Shaping a nanobody against a bacterial acylphosphatase

The starting design is a nanobody with no settled position on its target, a bacterial acylphosphatase. All structures here are predicted, and the binding outcomes are computed from them rather than measured.

Target: MKRITLVITGLVQGVNFRWRAQEEAEKLGLAGYVRNMPDGTVELVAEGAEDQLNALKEWCCRGPRHANVDRCEEKWVRIDEKSFDSFDIRY

Starting nanobody: QVQLQESGGGTVQPGGSLKLSCSAAPERTFVIINLGWFRQAPGQEREFVAGISLKNDRPYYADSVKGRFTISRDNAMNAVYLQMNSVKAEDTAVYYCAAMALSIDSDGPVDNQYWGQGTQVTVSS

Structure prediction before any mutation:
Amino acid sequence: MKRITLVITGLVQGVNFRWRAQEEAEKLGLAGYVRNMPDGTVELVAEGAEDQLNALKEWCCRGPRHANVDRCEEKWVRIDEKSFDSFDIRY
Amino acid sequence: QVQLQESGGGTVQPGGSLKLSCSAAPERTFVIINLGWFRQAPGQEREFVAGISLKNDRPYYADSVKGRFTISRDNAMNAVYLQMNSVKAEDTAVYYCAAMALSIDSDGPVDNQYWGQGTQVTVSS
């Protein structure tokens, strides 16, 4: 089981990124959270199977309608226990 | 649009307790999905304190307040509370209630963030 942390840079706030990311993560059966950062980026943390995490990453790096993703930074961690039981929009 | 009104601020001694309240009044076409508290000390940027998702009622906290502050809500009253325990001088700030709410437009749900006017909390000896 793995955790991915994504930091997504670009025109990514105010374009329904968090709502659409939640929909996508739920379809993939992933848990975690997504939030807007004060610096204008979007942070997403997800836990689950690597294949599903990669699919979520690919979606996030494309971005939803009206978003413009300039950069998508990723960090991976192997985990023994999940930290989340749902995928939530956070502050 | 969502209207937010904070109350309960005041002066408290170090180690003491204070409870903040916020009432939320969303317009009929808005659905609140997250309620939270932020704070801003003089000369500092506004920082996250605590939040609660209305989807699953799960609270989450900034590291600086974990174990000392508790966020809760009253679904029937559209209210959110911040119980501040074991307060420290560094907790002195204006505390803002925040709401994240969805509204529907032609492209589907659109989320927006809303702020209250703020309530002062002062921790002093």

Numbering runs sequentially along each chain, not by an antibody scheme. Residues belong to the nanobody unless marked as the target's. Each round mutates the best design so far, the incumbent.

Should L35->F in CDR1 and Y60->I in CDR2 be avoided, given that neither original residue has a defined contact? Yes, predicted binding drops. The variant also lacks a reliable pose, so contacts cannot explain why.

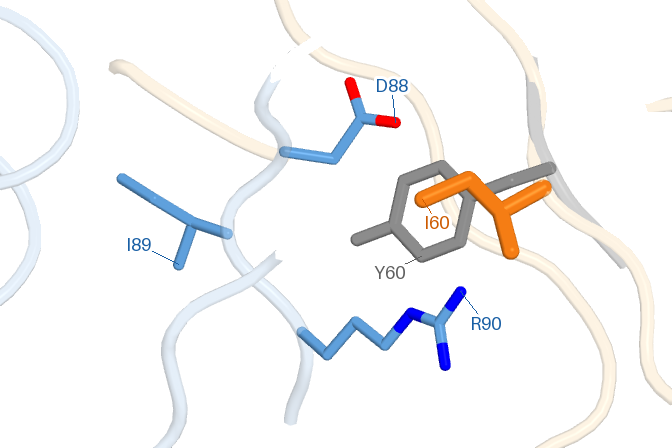
Y60->I near target D88, I89 and R90, with the old binder overlaid on the new pose (old side chain gray, new orange, target residues blue). The close-ups each come from a single predicted structure, whose polar contacts are dashed; the text follows the consensus of the predictions, so the two can differ.

What consequence do A99->D and M100->F, at CDR3 positions with no established partners, have for binding? It is predicted to weaken. The pose stays uncertain, and neither mutation can be singled out.

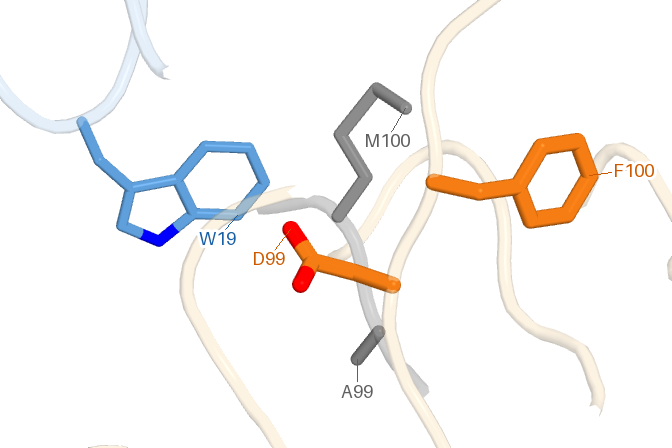
A99->D and M100->F near target W19, with the old binder overlaid on the new pose.

Is D111->T, at another unplaced CDR3 residue, a downgrade? No, it is a predicted upgrade and becomes the incumbent. A pose emerges, with T111 grazing target N16, R18, W19 and I89. A neutral side chain may be easier to bury beside these partly nonpolar residues than a carboxylate.

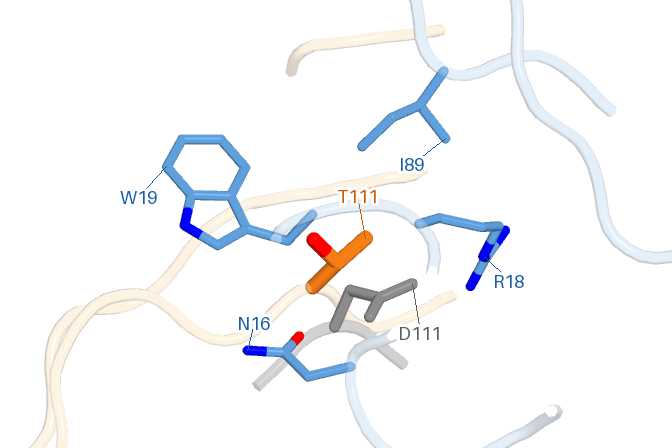
D111->T with target N16, R18, W19 and I89.

N34 in CDR1 hydrogen-bonds to the backbone of target I89 and rests against target Y91. If we introduce N34->D, should we expect improvement? No, expect a decline. The pose becomes unreliable, perhaps because aspartate lacks the amide hydrogen-bond donor that this arrangement uses.

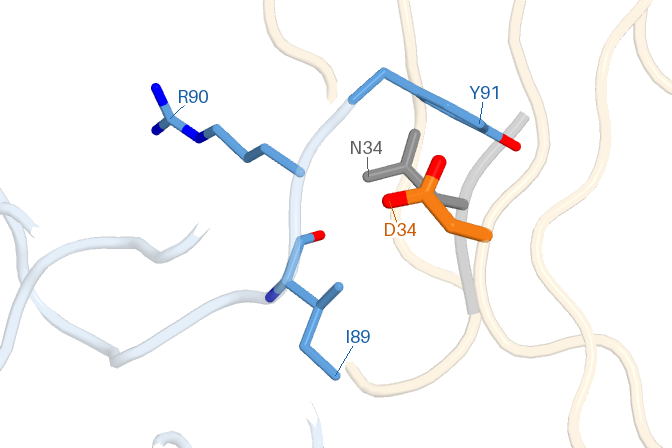
N34->D with target I89, R90 and Y91.

R58 in CDR2 forms a salt bridge with target D85, while P109 in CDR3 lies against target W19 and bonds through its backbone to target N16. Do R58->L and P109->D compromise binding? Yes, according to the prediction, and the pose is lost. Removing a charge pair or putting an acid against tryptophan could each be responsible.

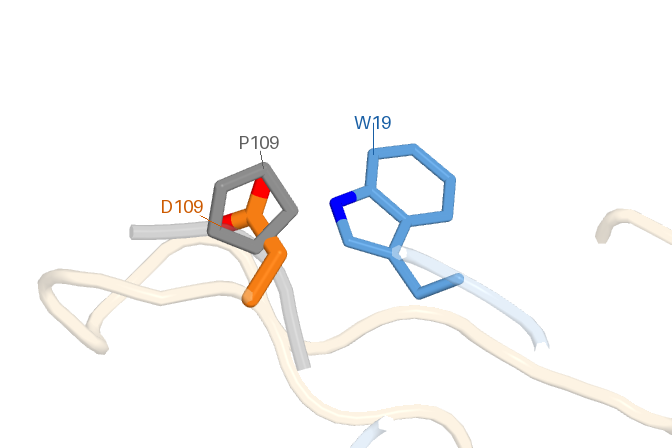
P109->D with target W19.

A98 in CDR3 touches target Y91. Would A98->S make a stronger or weaker candidate? Stronger, the model suggests, and it is kept. S98 preserves the packing and adds side-chain and backbone hydrogen bonds to target Y91, which also gains a bond from N34's backbone. A small hydroxyl seems to help secure this last residue of the target chain.

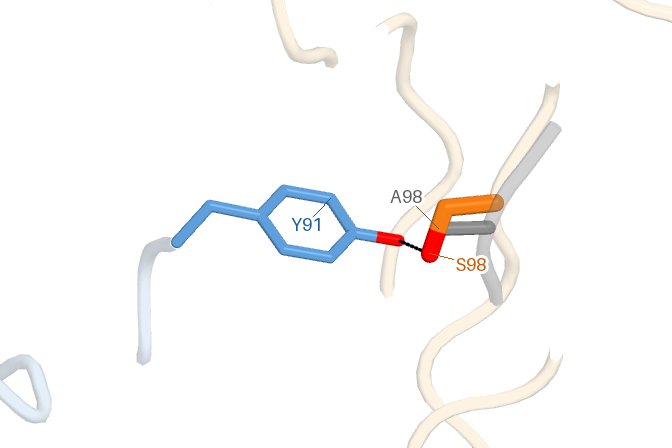
A98->S with target Y91.

Y60 leans on target R90 and Y91 and hydrogen-bonds to the latter's backbone. Should Y60->R be avoided? Yes, predicted binding drops sharply and no dependable pose remains. The likely costs are the lost ring and a positive charge beside target R90.

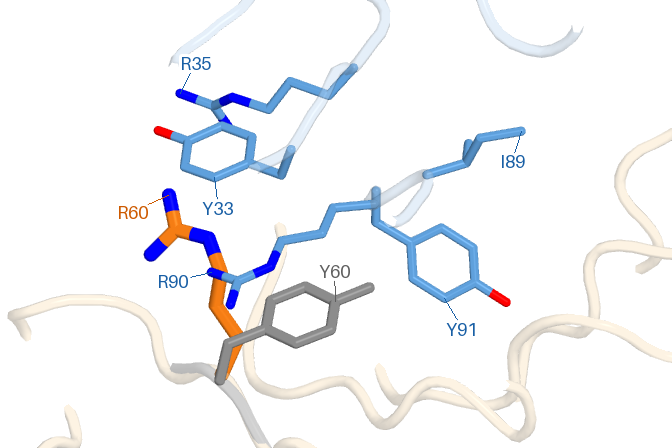
Y60->R overlaid on the earlier pose, with target Y33, R35, I89, R90 and Y91.

N34 and S98 both hold target Y91, and N34 also bonds to target I89. What follows from N34->E with S98->A? Predicted binding becomes much weaker, and the placement turns uncertain. Disturbing two hydrogen-bonding side chains together may leave the target's tail unanchored.

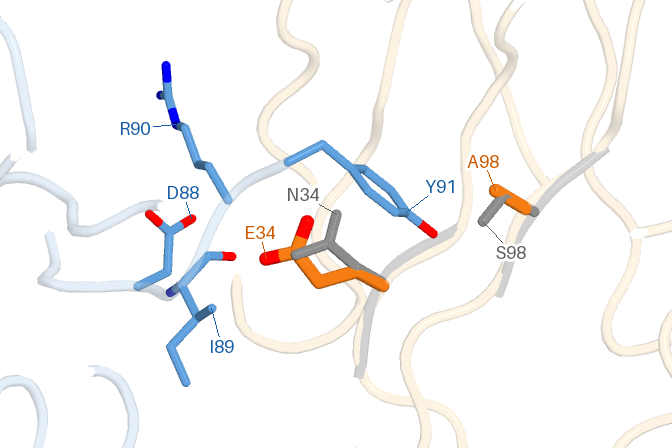
N34->E and S98->A overlaid on the earlier pose, with target D88 through Y91.

Is S98->N a downgrade, given serine's bonds to target Y91? No, the prediction is essentially a lateral move, so S98 stays. Asparagine makes the same kinds of contact, and G36 adds a backbone bond to target Y91. Either compact polar residue apparently serves.

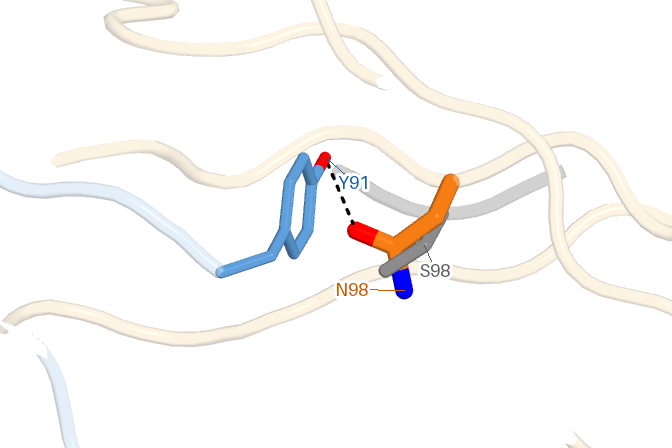
S98->N with target Y91.

L35 only brushes target Y91. Should we expect L35->S to improve the binder? No, expect a steep decline, with no trustworthy pose. So faint a contact does not explain this; leucine may instead support the nanobody's own fold.

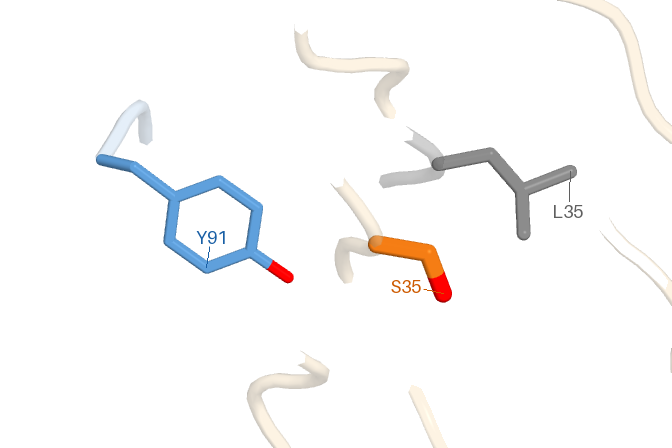
L35->S with target Y91.

In CDR3, M100 sits against target I89 and Y91, bonding to the latter through its backbone, and Q113 also touches target Y91. Do M100->I and Q113->D compromise binding? No, they are a predicted improvement, and both carry forward. I100 keeps methionine's contacts, while D113 forms a salt bridge with target R18. Elsewhere, K55 pairs with target D88, D107 pairs with target R65, and V110 meets target N16, although N34's backbone bond to target Y91 and N56's bond to target S86 disappear. Better charge matching is plausible, but neither mutation is tested alone.

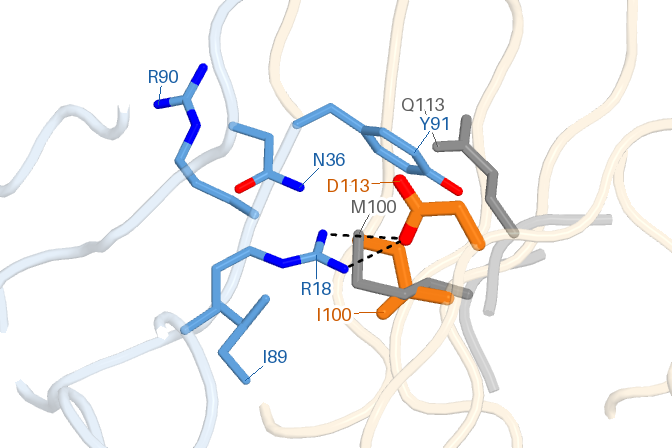
M100->I and Q113->D with target R18, N36, I89, R90 and Y91.

N34 contacts target I89 and Y91, while D107 and D113 pair with target R65 and R18. Would N34->E, D107->G and D113->E give a stronger or weaker candidate? Far weaker, by prediction, with no settled pose. N34->E is suspect because it also appeared in an earlier large drop, but three contacts are disturbed at once.

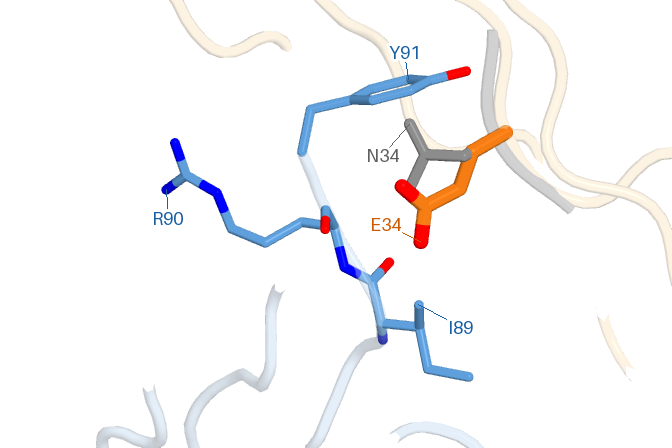
N34->E overlaid on the earlier pose, with target I89, R90 and Y91.

V31 in CDR1 has no steady partner, and S53 in CDR2 just reaches target D88. Should V31->R and S53->I be avoided? No, they boost predicted binding and enter the incumbent. R31 remains unengaged, whereas I53 packs against target D88. The fuller packing may outweigh the loss of K55's salt bridge with target E26 and N56's bond to target D88, though an indirect contribution from R31 remains possible.

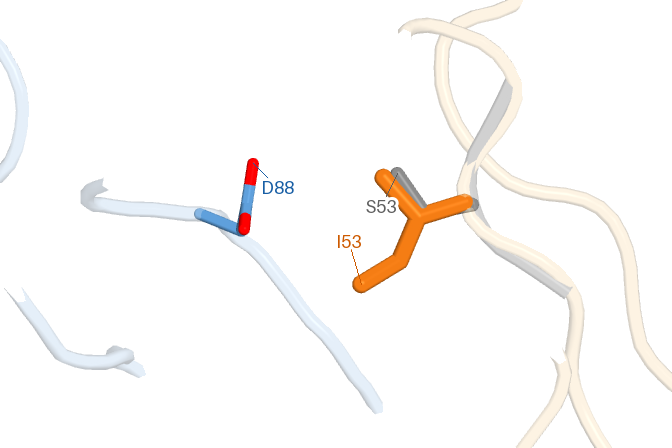
S53->I with target D88.

N34 and Y60 grip the target's tail, while T111 lies on target W19 and bonds through its backbone to target N16. What do N34->D, Y60->S and T111->E do to binding? It is predicted to become much weaker, and the pose dissolves. Losing an aromatic ring or restoring an acid at 111 could each hurt, as could the change at 34.

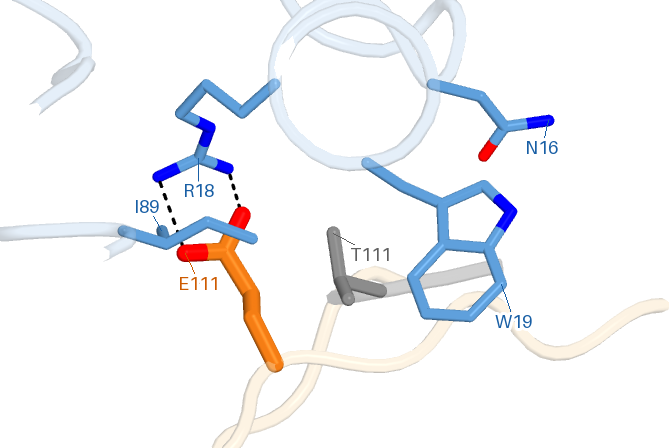
T111->E with target N16, R18, W19 and I89.

R58 pairs with target D85, S98 bonds to target Y91, and V110 touches target N16. Is the variant with R58->K, S98->Y and V110->L a downgrade? Yes, a predicted one. K58 and L110 retain their contacts, but Y98 merely skims target R18 and Y91. N34 loses its hold on target I89 and Y91, and A99 its backbone bond to target Y91, hinting that the bulky ring displaces the tail.

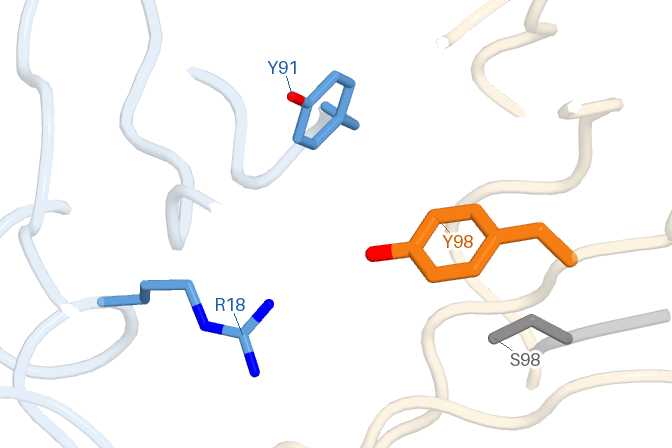
S98->Y with target R18 and Y91.

L35 grazes target Y91. In CDR2, G51 has no steady partner, and K55 bonds to target F87's backbone and pairs with target D88. Should we expect improvement from L35->Y, G51->L and K55->S? No, expect a large decline and an undefined pose. Crowding at 35 or 51 and the loss of lysine's interactions are all possible causes.

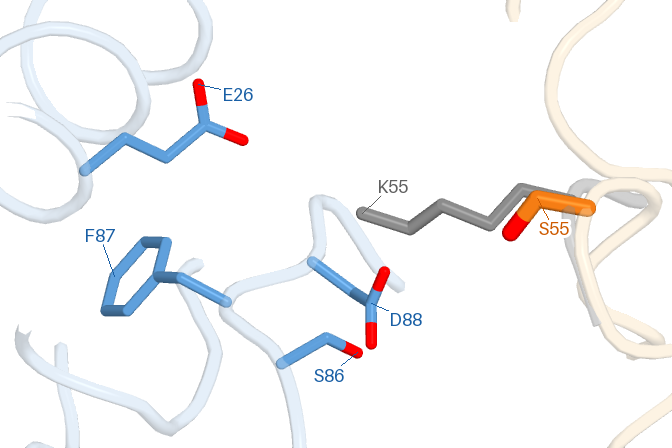
K55->S overlaid on the earlier pose, with target E26, S86, F87 and D88.

Does S98->Y alone, replacing serine's bonds and packing with target Y91, compromise binding? Yes, in the model it does. Y98 again only skims target R18 and Y91, and the same N34 and A99 contacts vanish, while N34, I53 and I100 now meet target R90. Tyrosine suffices to cause the rearrangement, probably because it is too large.

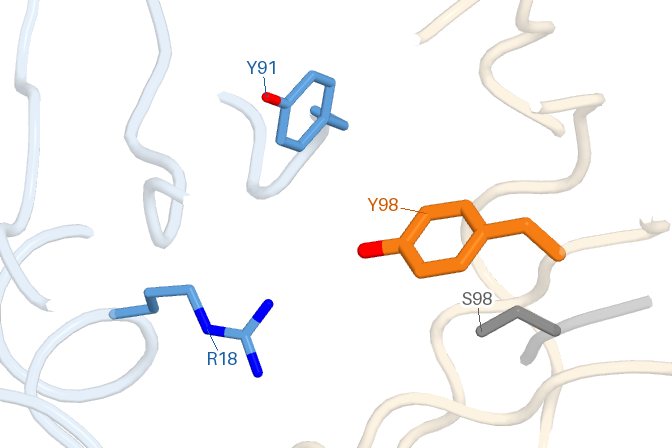
S98->Y with target R18 and Y91.

N34 bonds to target I89, both N34 and S98 contact target Y91, and G51 has no lasting partner. Would N34->D, G51->D and S98->A make a stronger or weaker candidate? Stronger, the prediction says, and all three are adopted. D51 packs against target Y91 and hydrogen-bonds to its backbone, A98 keeps only packing, and D34 lightly touches the tail. Y60 and I100 lose their bonds to target Y91, R58 trades target D85 for the backbone of target S83, N56 regains target S86, and I53 reaches target R90. Since N34->D alone was unfavorable earlier, D51 may supply an alternative anchor, though it is never tested separately.

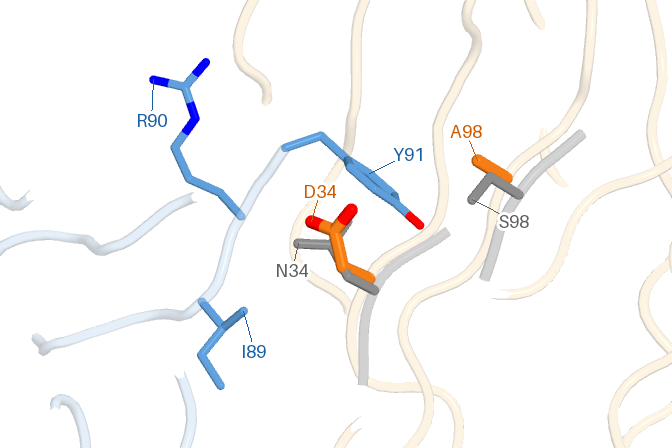
N34->D and S98->A with target I89, R90 and Y91.

D107 now has only a faint contact with target R65. Should D107->G be avoided? Not necessarily; it is predicted to be neutral, and the incumbent stays. G107 brushes target R20, and there was presumably little left to lose.

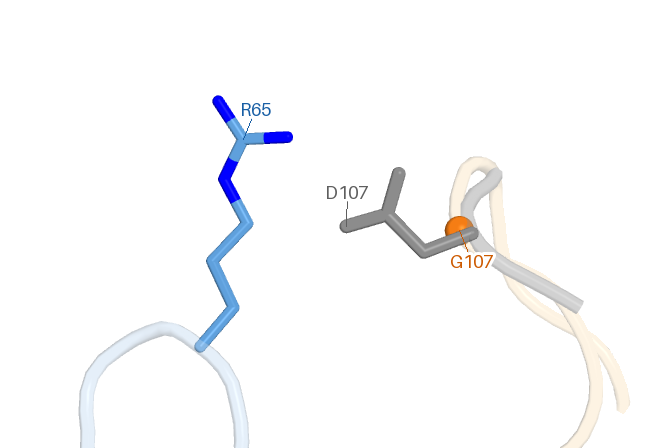
D107->G with target R65.

The best design has a confidently predicted interface and is computed to bind far better than the start. It carries V31->R, N34->D, G51->D, S53->I, M100->I, D111->T and Q113->D, with position 98 back to alanine.

Final nanobody: QVQLQESGGGTVQPGGSLKLSCSAAPERTFRIIDLGWFRQAPGQEREFVADIILKNDRPYYADSVKGRFTISRDNAMNAVYLQMNSVKAEDTAVYYCAAIALSIDSDGPVTNDYWGQGTQVTVSS

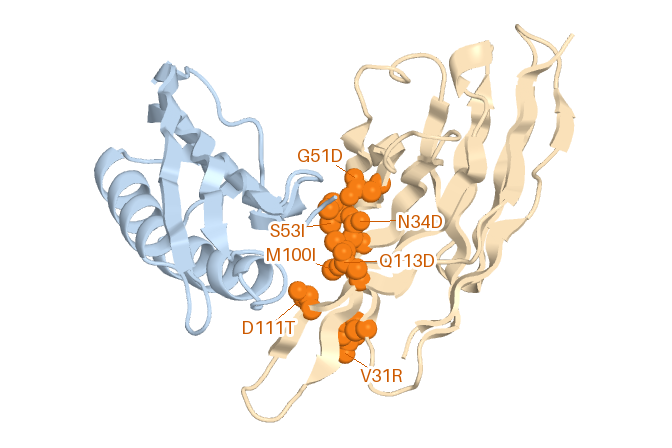
The whole final complex, with the target pale blue, the nanobody pale orange, and side chains that differ from the start as orange spheres.

The predictions favor enclosing the target's tail, I89 through Y91. Nonpolar I33, I53 and I100, aromatic Y60, and framework F38 and F48 provide packing, while D51 and the backbone of A99 hydrogen-bond to target Y91. Position 98 suits a compact side chain. A second patch covers target W19 with L102, P109 and neutral T111, the last two bonding through their backbones to target N16. Around these patches, the favored design places acidic D113 against target R18, basic K55 against target D88, and polar N56 and R58 against target S86 and S83.

The predictions discourage tyrosine at 98, serine at 35, arginine at 60 and an acid at 111. They also disfavor an acid at 34, except for aspartate accompanied by D51 and A98, so that position has to be judged together with its neighbors.